Side-chain swaps in a minibinder against a BetR N-terminal domain protein

The site on this target, a transcription regulator BetR N-terminal domain-containing protein from Nocardioidaceae, posed a problem of mixed chemistry. Its helices exposed nonpolar side chains next to acidic residues and loops, so a binder had to cover greasy surface without stranding the polar groups around it.

The target sequence was: MLVGMNTFHAAAEAVAGEVRAEMARQRKTQAELATILGTTTATAGRRLDGSVPFDVVELCMVAGWLGTSPDRFTATLPTVAAS

The starting binder, 94 residues long, was: SEEEAEEELEEIEKEADILAGPDFKSPEEKIKVLKRLAEISKLINRSLKSPEIKFDLQIALLRVFVASPNNLEEFEKRLDAFEKKLKEIIKESQ

In silico complex, binder last:
Amino acid sequence: MLVGMNTFHAAAEAVAGEVRAEMARQRKTQAELATILGTTTATAGRRLDGSVPFDVVELCMVAGWLGTSPDRFTATLPTVAAS
Amino acid sequence: SEEEAEEELEEIEKEADILAGPDFKSPEEKIKVLKRLAEISKLINRSLKSPEIKFDLQIALLRVFVASPNNLEEFEKRLDAFEKKLKEIIKESQ
């Protein structure tokens, strides 16, 4: 639940935080993320710090790379009901 | 141009090799899935201005993908339904 904060900013940071946590658990680096996304290390960094949110394709690629389901990274977010 | 479209397809094929989600049986199915997701993702990002709404829609799309059965026809029906609703949202935002 996004309590009293900018919902976009808090949600993007929460997703990035889950990705960072899983990368740390598996000892994956930002440079490796850049490689799987086909981008620069700087661009990967903006995803990981939450300043530019991951899109659906990027999340699915990250999940495949880390061997998990993409919904693991969004599990703490509320359902976008009624939308 | 056709050459630019072919280059995008080759990038999509590389991305499909590592795509997580429903366990589709063939690389051809994975490529179709990735193309469809990418098309809808681009539609969200190009057609709406609010970063919050765009992000919410990306997450909703992800959840449709993750929840879909391991069946391309049923998956495409769900994506078609999502896209139809998305286009209604886009019309109302303009």

Nothing was measured in a lab; every structure and outcome was a computed prediction. In each round, a script made swaps in the best binder so far, called the baseline. Residues below belong to the binder unless marked as the target's.

In round 1, modeling suggested that with E15D+L62F the binder roughly retained its affinity, so the baseline stayed. D15 lay against target M61, as E15 had. F62 kept the leucine's contacts with target V56 and P70 and added target L59, C60 and T74. There seemed to be room for a ring, though the pair brought no net gain.

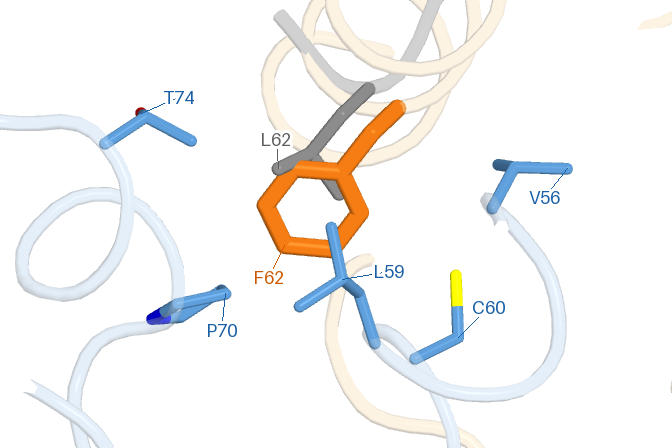
L62F among target V56, L59, C60, P70 and T74, with the old side chain gray, the new one orange and target residues blue. In every panel, a dashed line is a polar contact in that particular model; some don't hold up in repeat predictions, and the text doesn't count them.

Benchmarked against the baseline, A20E+E52D in round 2 ranked far lower for predicted binding. A20 had made a backbone-to-backbone hydrogen bond with target C60 and touched target A63, while E52 had rested on target F8. The variant could not be placed reliably, leaving its contacts unknown.

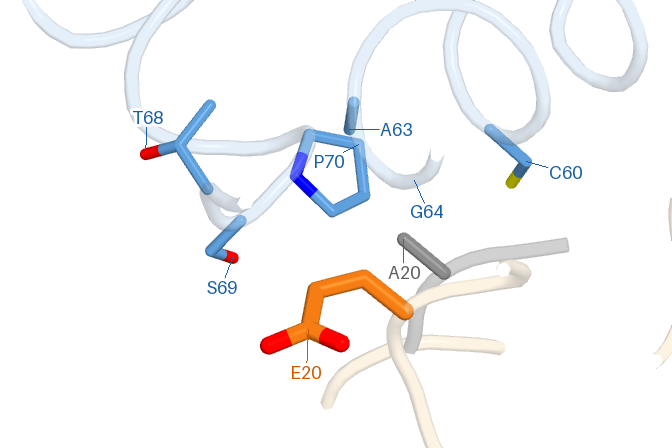
A20E near target C60, A63 and G64.

Had the binder taken on S41A+R63E in round 3, the expected result would have been weaker binding. Position 41 only grazed the target either way. R63 had hydrogen-bonded to the backbone of target T74, L77 and P78, whereas E63 merely brushed target T74. Glutamate cannot donate hydrogen bonds to backbone carbonyls, which may explain the loss.

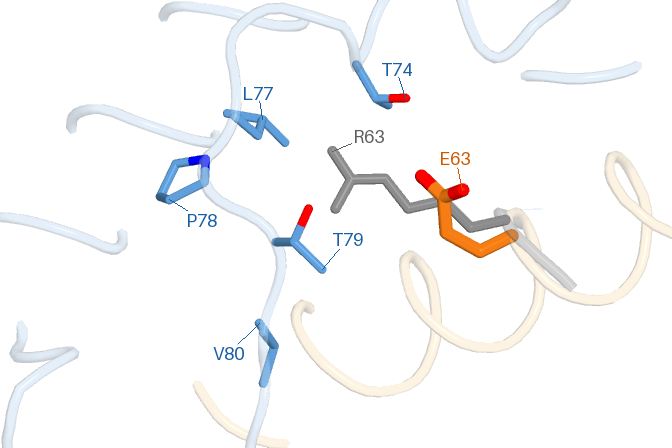
R63E beside target T74, L77 and P78.

With F55W+L62F introduced in round 4, predicted affinity fell sharply. F55 had sat among target F8, A11, A12, P53 and L77. W55 kept these neighbors, reached target V15 and bonded to the backbone of target F54, but I59 lost target L77. Since F62 behaved as in round 1, suspicion fell on the bulky tryptophan, or on the two enlargements together.

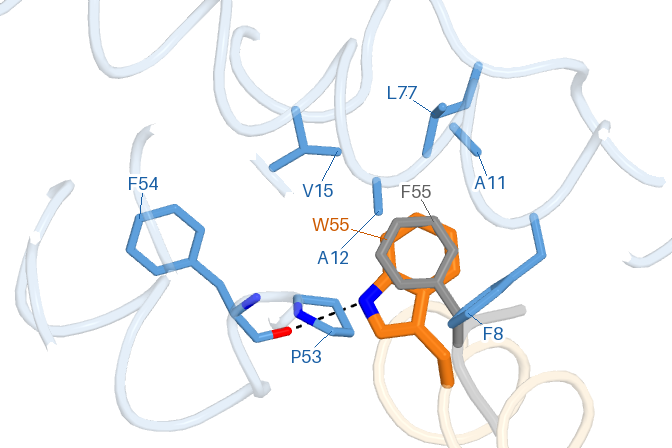
F55W among target F8, A11, A12, V15, P53, F54 and L77.

As modeled in round 5, the I18M+A20M+P51W variant may well have bound far less tightly than the baseline. I18 had touched target I36 and M61, A20 had bonded to target C60, and P51 had leaned on target F8. No dependable arrangement emerged afterward, so the swaps could not be told apart.

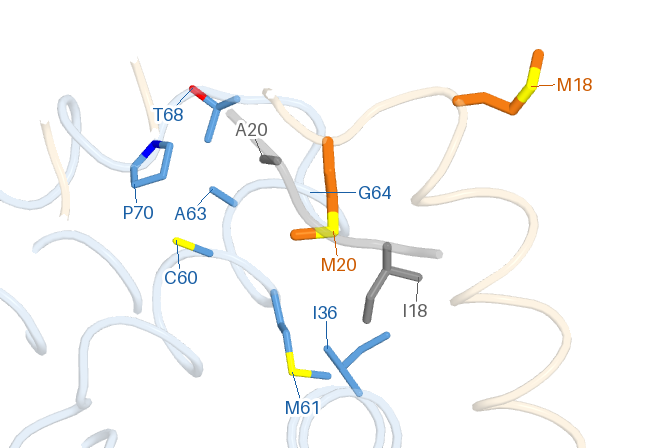
A20M and I18M near target I36, C60, M61 and A63.

Modeling of round 6 suggested that A20R+R63M cost the binder much of its affinity. R20 traded the backbone bond with target C60 for a bond to target G67 and contact with target T68 and S69. M63 made none of the arginine's hydrogen bonds. The binder shifted, bringing D56 onto target L2 but parting L34, F55 and V66 from target V57, L77 and P70, respectively.

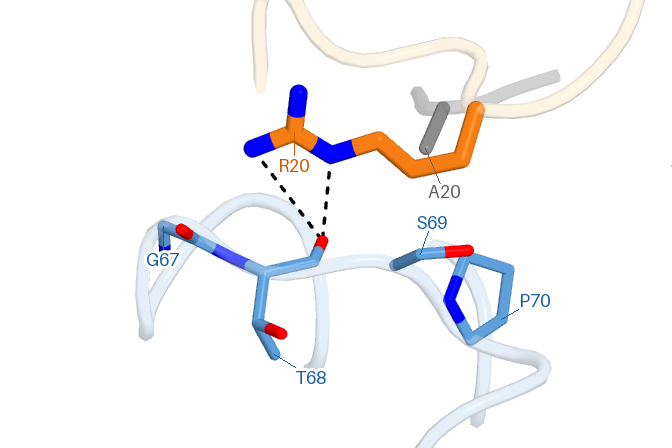
A20R near target G67, T68 and S69, with the old binder laid onto the new pose.

Set against the baseline, I18F+R63M in round 7 ranked far lower for computed binding. F18 left target I36 and M61 for target W65 and made backbone bonds with target G64 and W65. M63 rested on target V80 without hydrogen bonds. Losing R63 was a plausible cause, though it was not isolated.

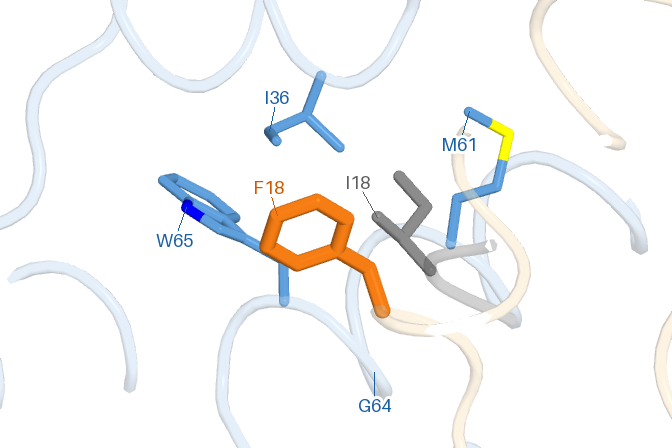
I18F beside target I36, M61, G64 and W65.

Adopting L34E+E52K+R63L in round 8 would have meant a large predicted loss of binding. The swaps put a charge where L34 had met target V57, reversed the charge beside target F8 and removed the hydrogen-bond donors of R63. No trustworthy complex remained to show which mattered most.

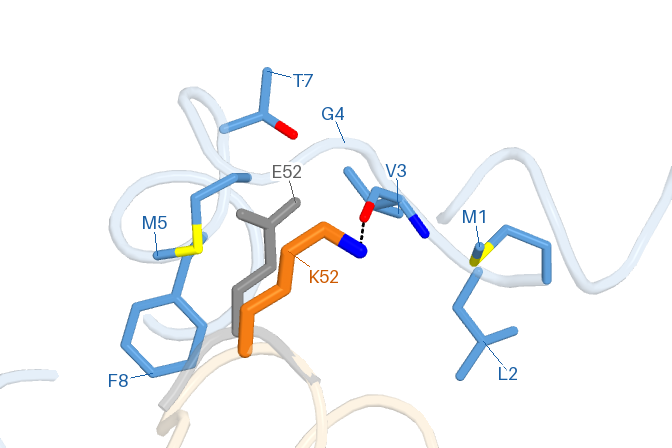
E52K near target G4, M5, T7 and F8.

With A20G+F65Y in place in round 9, predicted affinity rose, and this variant became the baseline. G20 kept the backbone bond to target C60 but no longer touched target A63. Y65 held the phenylalanine's contact with target C60 and added target P70. E15 and L34 slipped off target M61 and V57. Glycine may have eased the loop's fit, or tyrosine may have packed better.

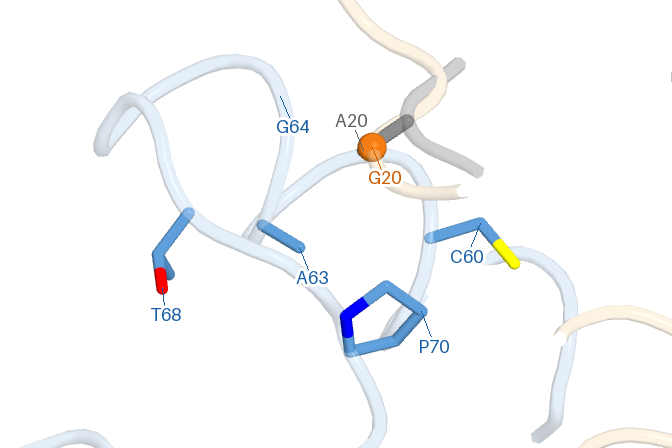
A20G beside target C60, A63 and G64.

By prediction, the L19Q+L62Y+Y65W variant of round 10 may well have bound about as tightly as the baseline, which was kept. Y62 spread out as F62 had and bonded to the backbone of target P70, while I12 and A16 reached target M61 and A16 bonded to target W65. Perhaps offsetting this, Q19 and G20 lost their hold on target C60, and the binder's W65 lost target P70.

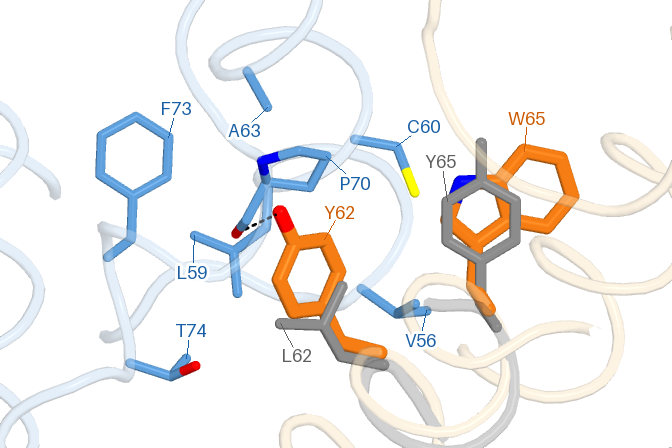
L62Y and Y65W among target V56, L59, C60, P70 and T74.

In round 11, modeling indicated that upon E52L+F55K the binder lost a great deal of affinity. Both original residues had lain against target F8, and the variant found no reliable placement. Burying a lysine's charge in the nonpolar surroundings of F55 was probably costly.

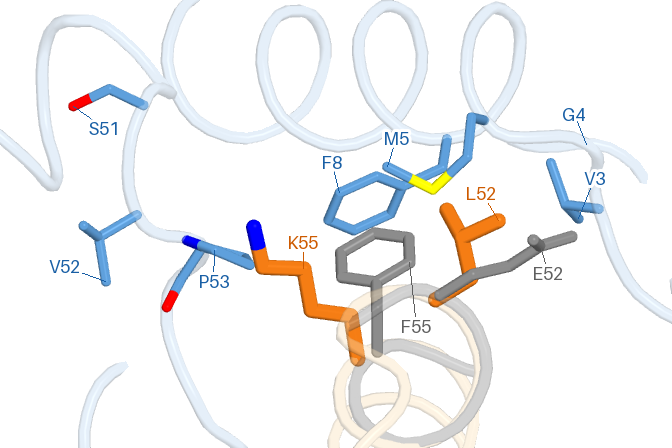
F55K and E52L near target G4, F8 and P53, with the variant laid onto the earlier design's pose.

Compared with the baseline, L19N+G20K+P51R in round 12 ranked lower for predicted binding. N19 lost the leucine's packing on target C60, and K20 gave up the backbone bond there, only skimming target S69. R51 stayed on target F8 and bonded to the backbone of target S51, apparently too little to make up for the loosened loop.

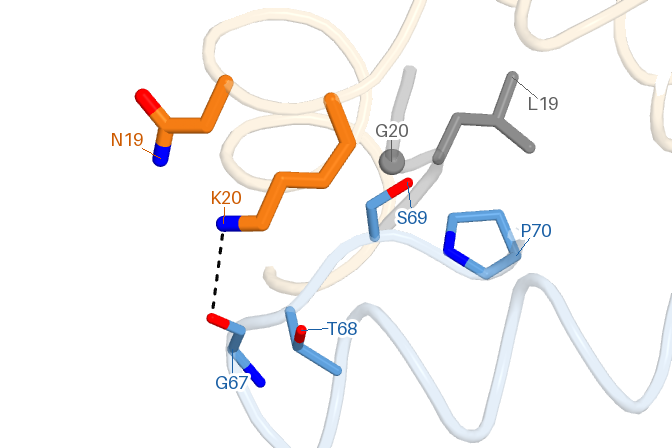
G20K and L19N near target G67, T68, S69 and P70, with the old binder laid onto the new pose.

Had the binder acquired S47G+Q58R in round 13, the computed result would have been a loss of binding. Position 47 had no lasting target contact either way. R58 formed a salt bridge with target D55 but lacked the glutamine's bond to the backbone of target V56, and L34 regained target V57. The backbone bond may have been worth more, or glycine may have destabilized the binder's second helix.

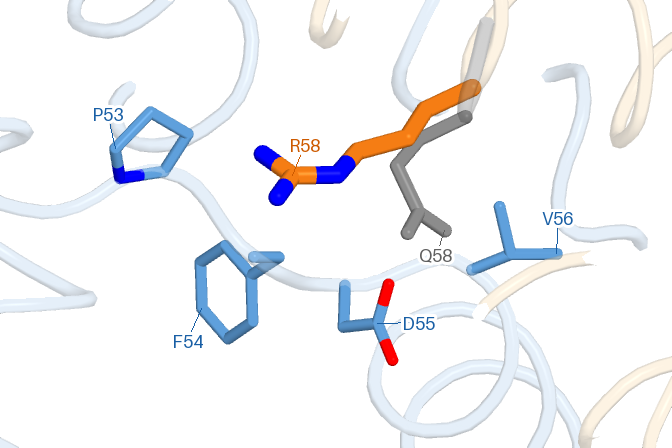
Q58R beside target D55 and V56.

Once I18T+L62I was introduced in round 14, modeled affinity fell. I18 had covered target M61 and made a backbone bond with target G64, and the smaller, more polar threonine only brushed them. I62 kept target V56 and P70 and added target L59, so the contacts pointed tentatively to position 18.

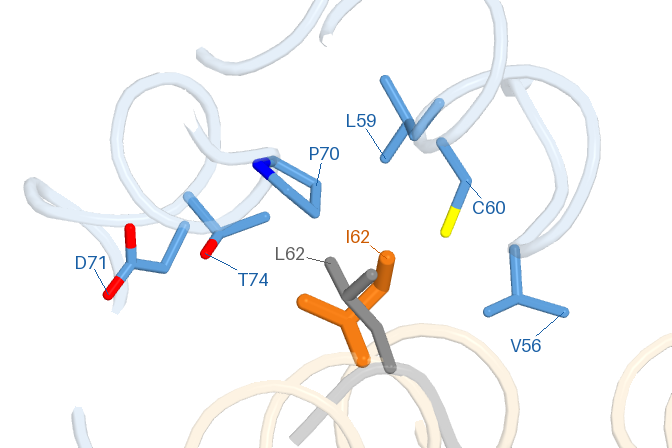
L62I among target V56, L59 and P70.

As computed in round 15, the L37F+I53V+F55E variant may well have bound much less tightly than the baseline. L37 had only grazed target V56, V57 and C60, and I53 had had no steady target partner. The new complex was too uncertain to read, but a charge replacing F55 was again the likeliest culprit.

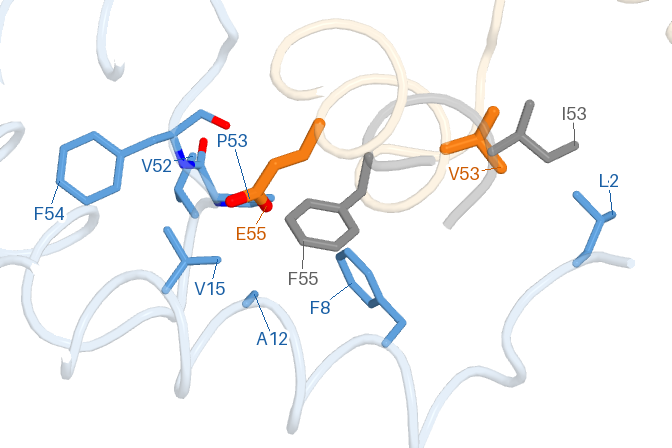
F55E and I53V near target F8, A12 and P53, with the variant laid onto the earlier design's pose.

For round 16, modeling suggested that with L19I+E52R the binder lost affinity. I19 still touched target C60 and R52 still touched target F8, so the contacts did not explain the drop.

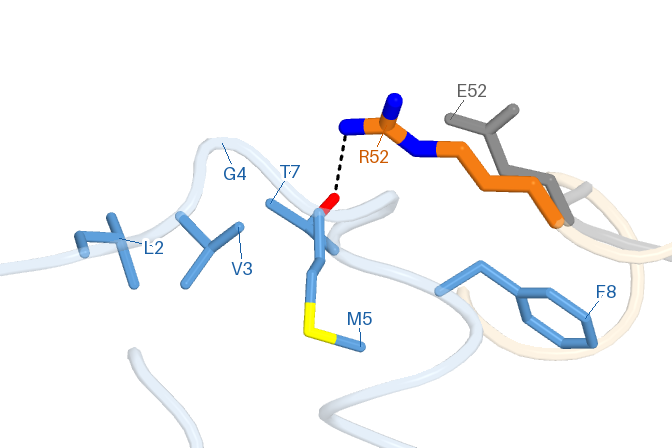
E52R near target G4, M5 and F8.

Benchmarked against the baseline, E15R+L34K in round 17 ranked higher for predicted binding and replaced it. E15 had been out of steady contact, whereas R15 bonded to the backbone of target I36 and lay on target M61. L34 had only skimmed target V57, while K34 settled on target V57 and M61. I18 also gained target W65. Both new side chains could plausibly lay their carbon stems on nonpolar surface without burying their charges.

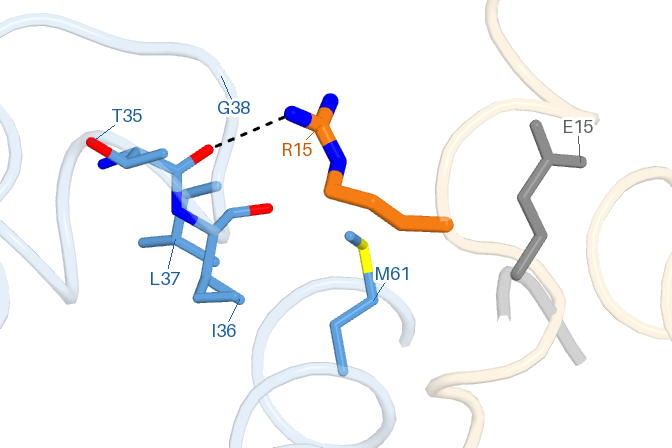
E15R beside target T35, I36 and M61.

With P27K+V66L+N70S introduced in round 18, predicted affinity rose, and the swaps were kept. Positions 27 and 70 had no steady target contact before or after. L66 met target P70 and D71 as valine had, while L19 gained target M61 and I18 lost its packing on target G64. Leucine may have fitted more snugly, but the contacts did not settle the cause.

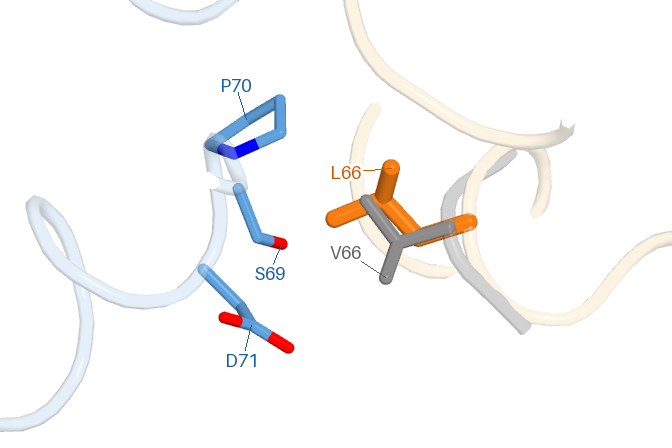
V66L beside target S69, P70 and D71.

That variant was the best overall, carrying E15R+A20G+P27K+L34K+F65Y+V66L+N70S. It ranked far above the start for predicted binding, with a confidently modeled interface.

Its sequence was: SEEEAEEELEEIEKRADILGGPDFKSKEEKIKVKKRLAEISKLINRSLKSPEIKFDLQIALLRVYLASPSNLEEFEKRLDAFEKKLKEIIKESQ

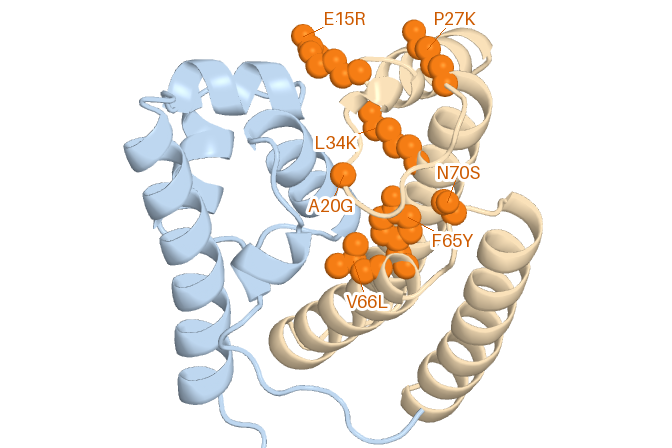
The whole final complex, with the target pale blue, the binder pale orange and side chains that differ from the start as orange spheres.

Because swaps always came in groups, the preferences at single positions remained inferences. On the binder's third helix, the predictions favored phenylalanine at 55 among target F8, A12 and P53, with L62, Y65 and L66 covering the patch around target V56, C60 and P70. They also favored Q58 and R63 as hydrogen-bond donors to the target's backbone. In the binder's loop, they favored nonpolar I18 and L19 and a tiny residue at 20, bonded through its backbone to target C60. Long basic side chains suited 15 and 34, which finished on target T35 and I36 and on target V57 and M61, respectively.

The predictions argued against charge or extra bulk at 55, replacing Q58 or R63, large residues at 20 and small polar ones at 18 or 19. Every variant that altered P51 or E52 also ranked lower, and rings at 62 added contacts without any evident gain in predicted binding.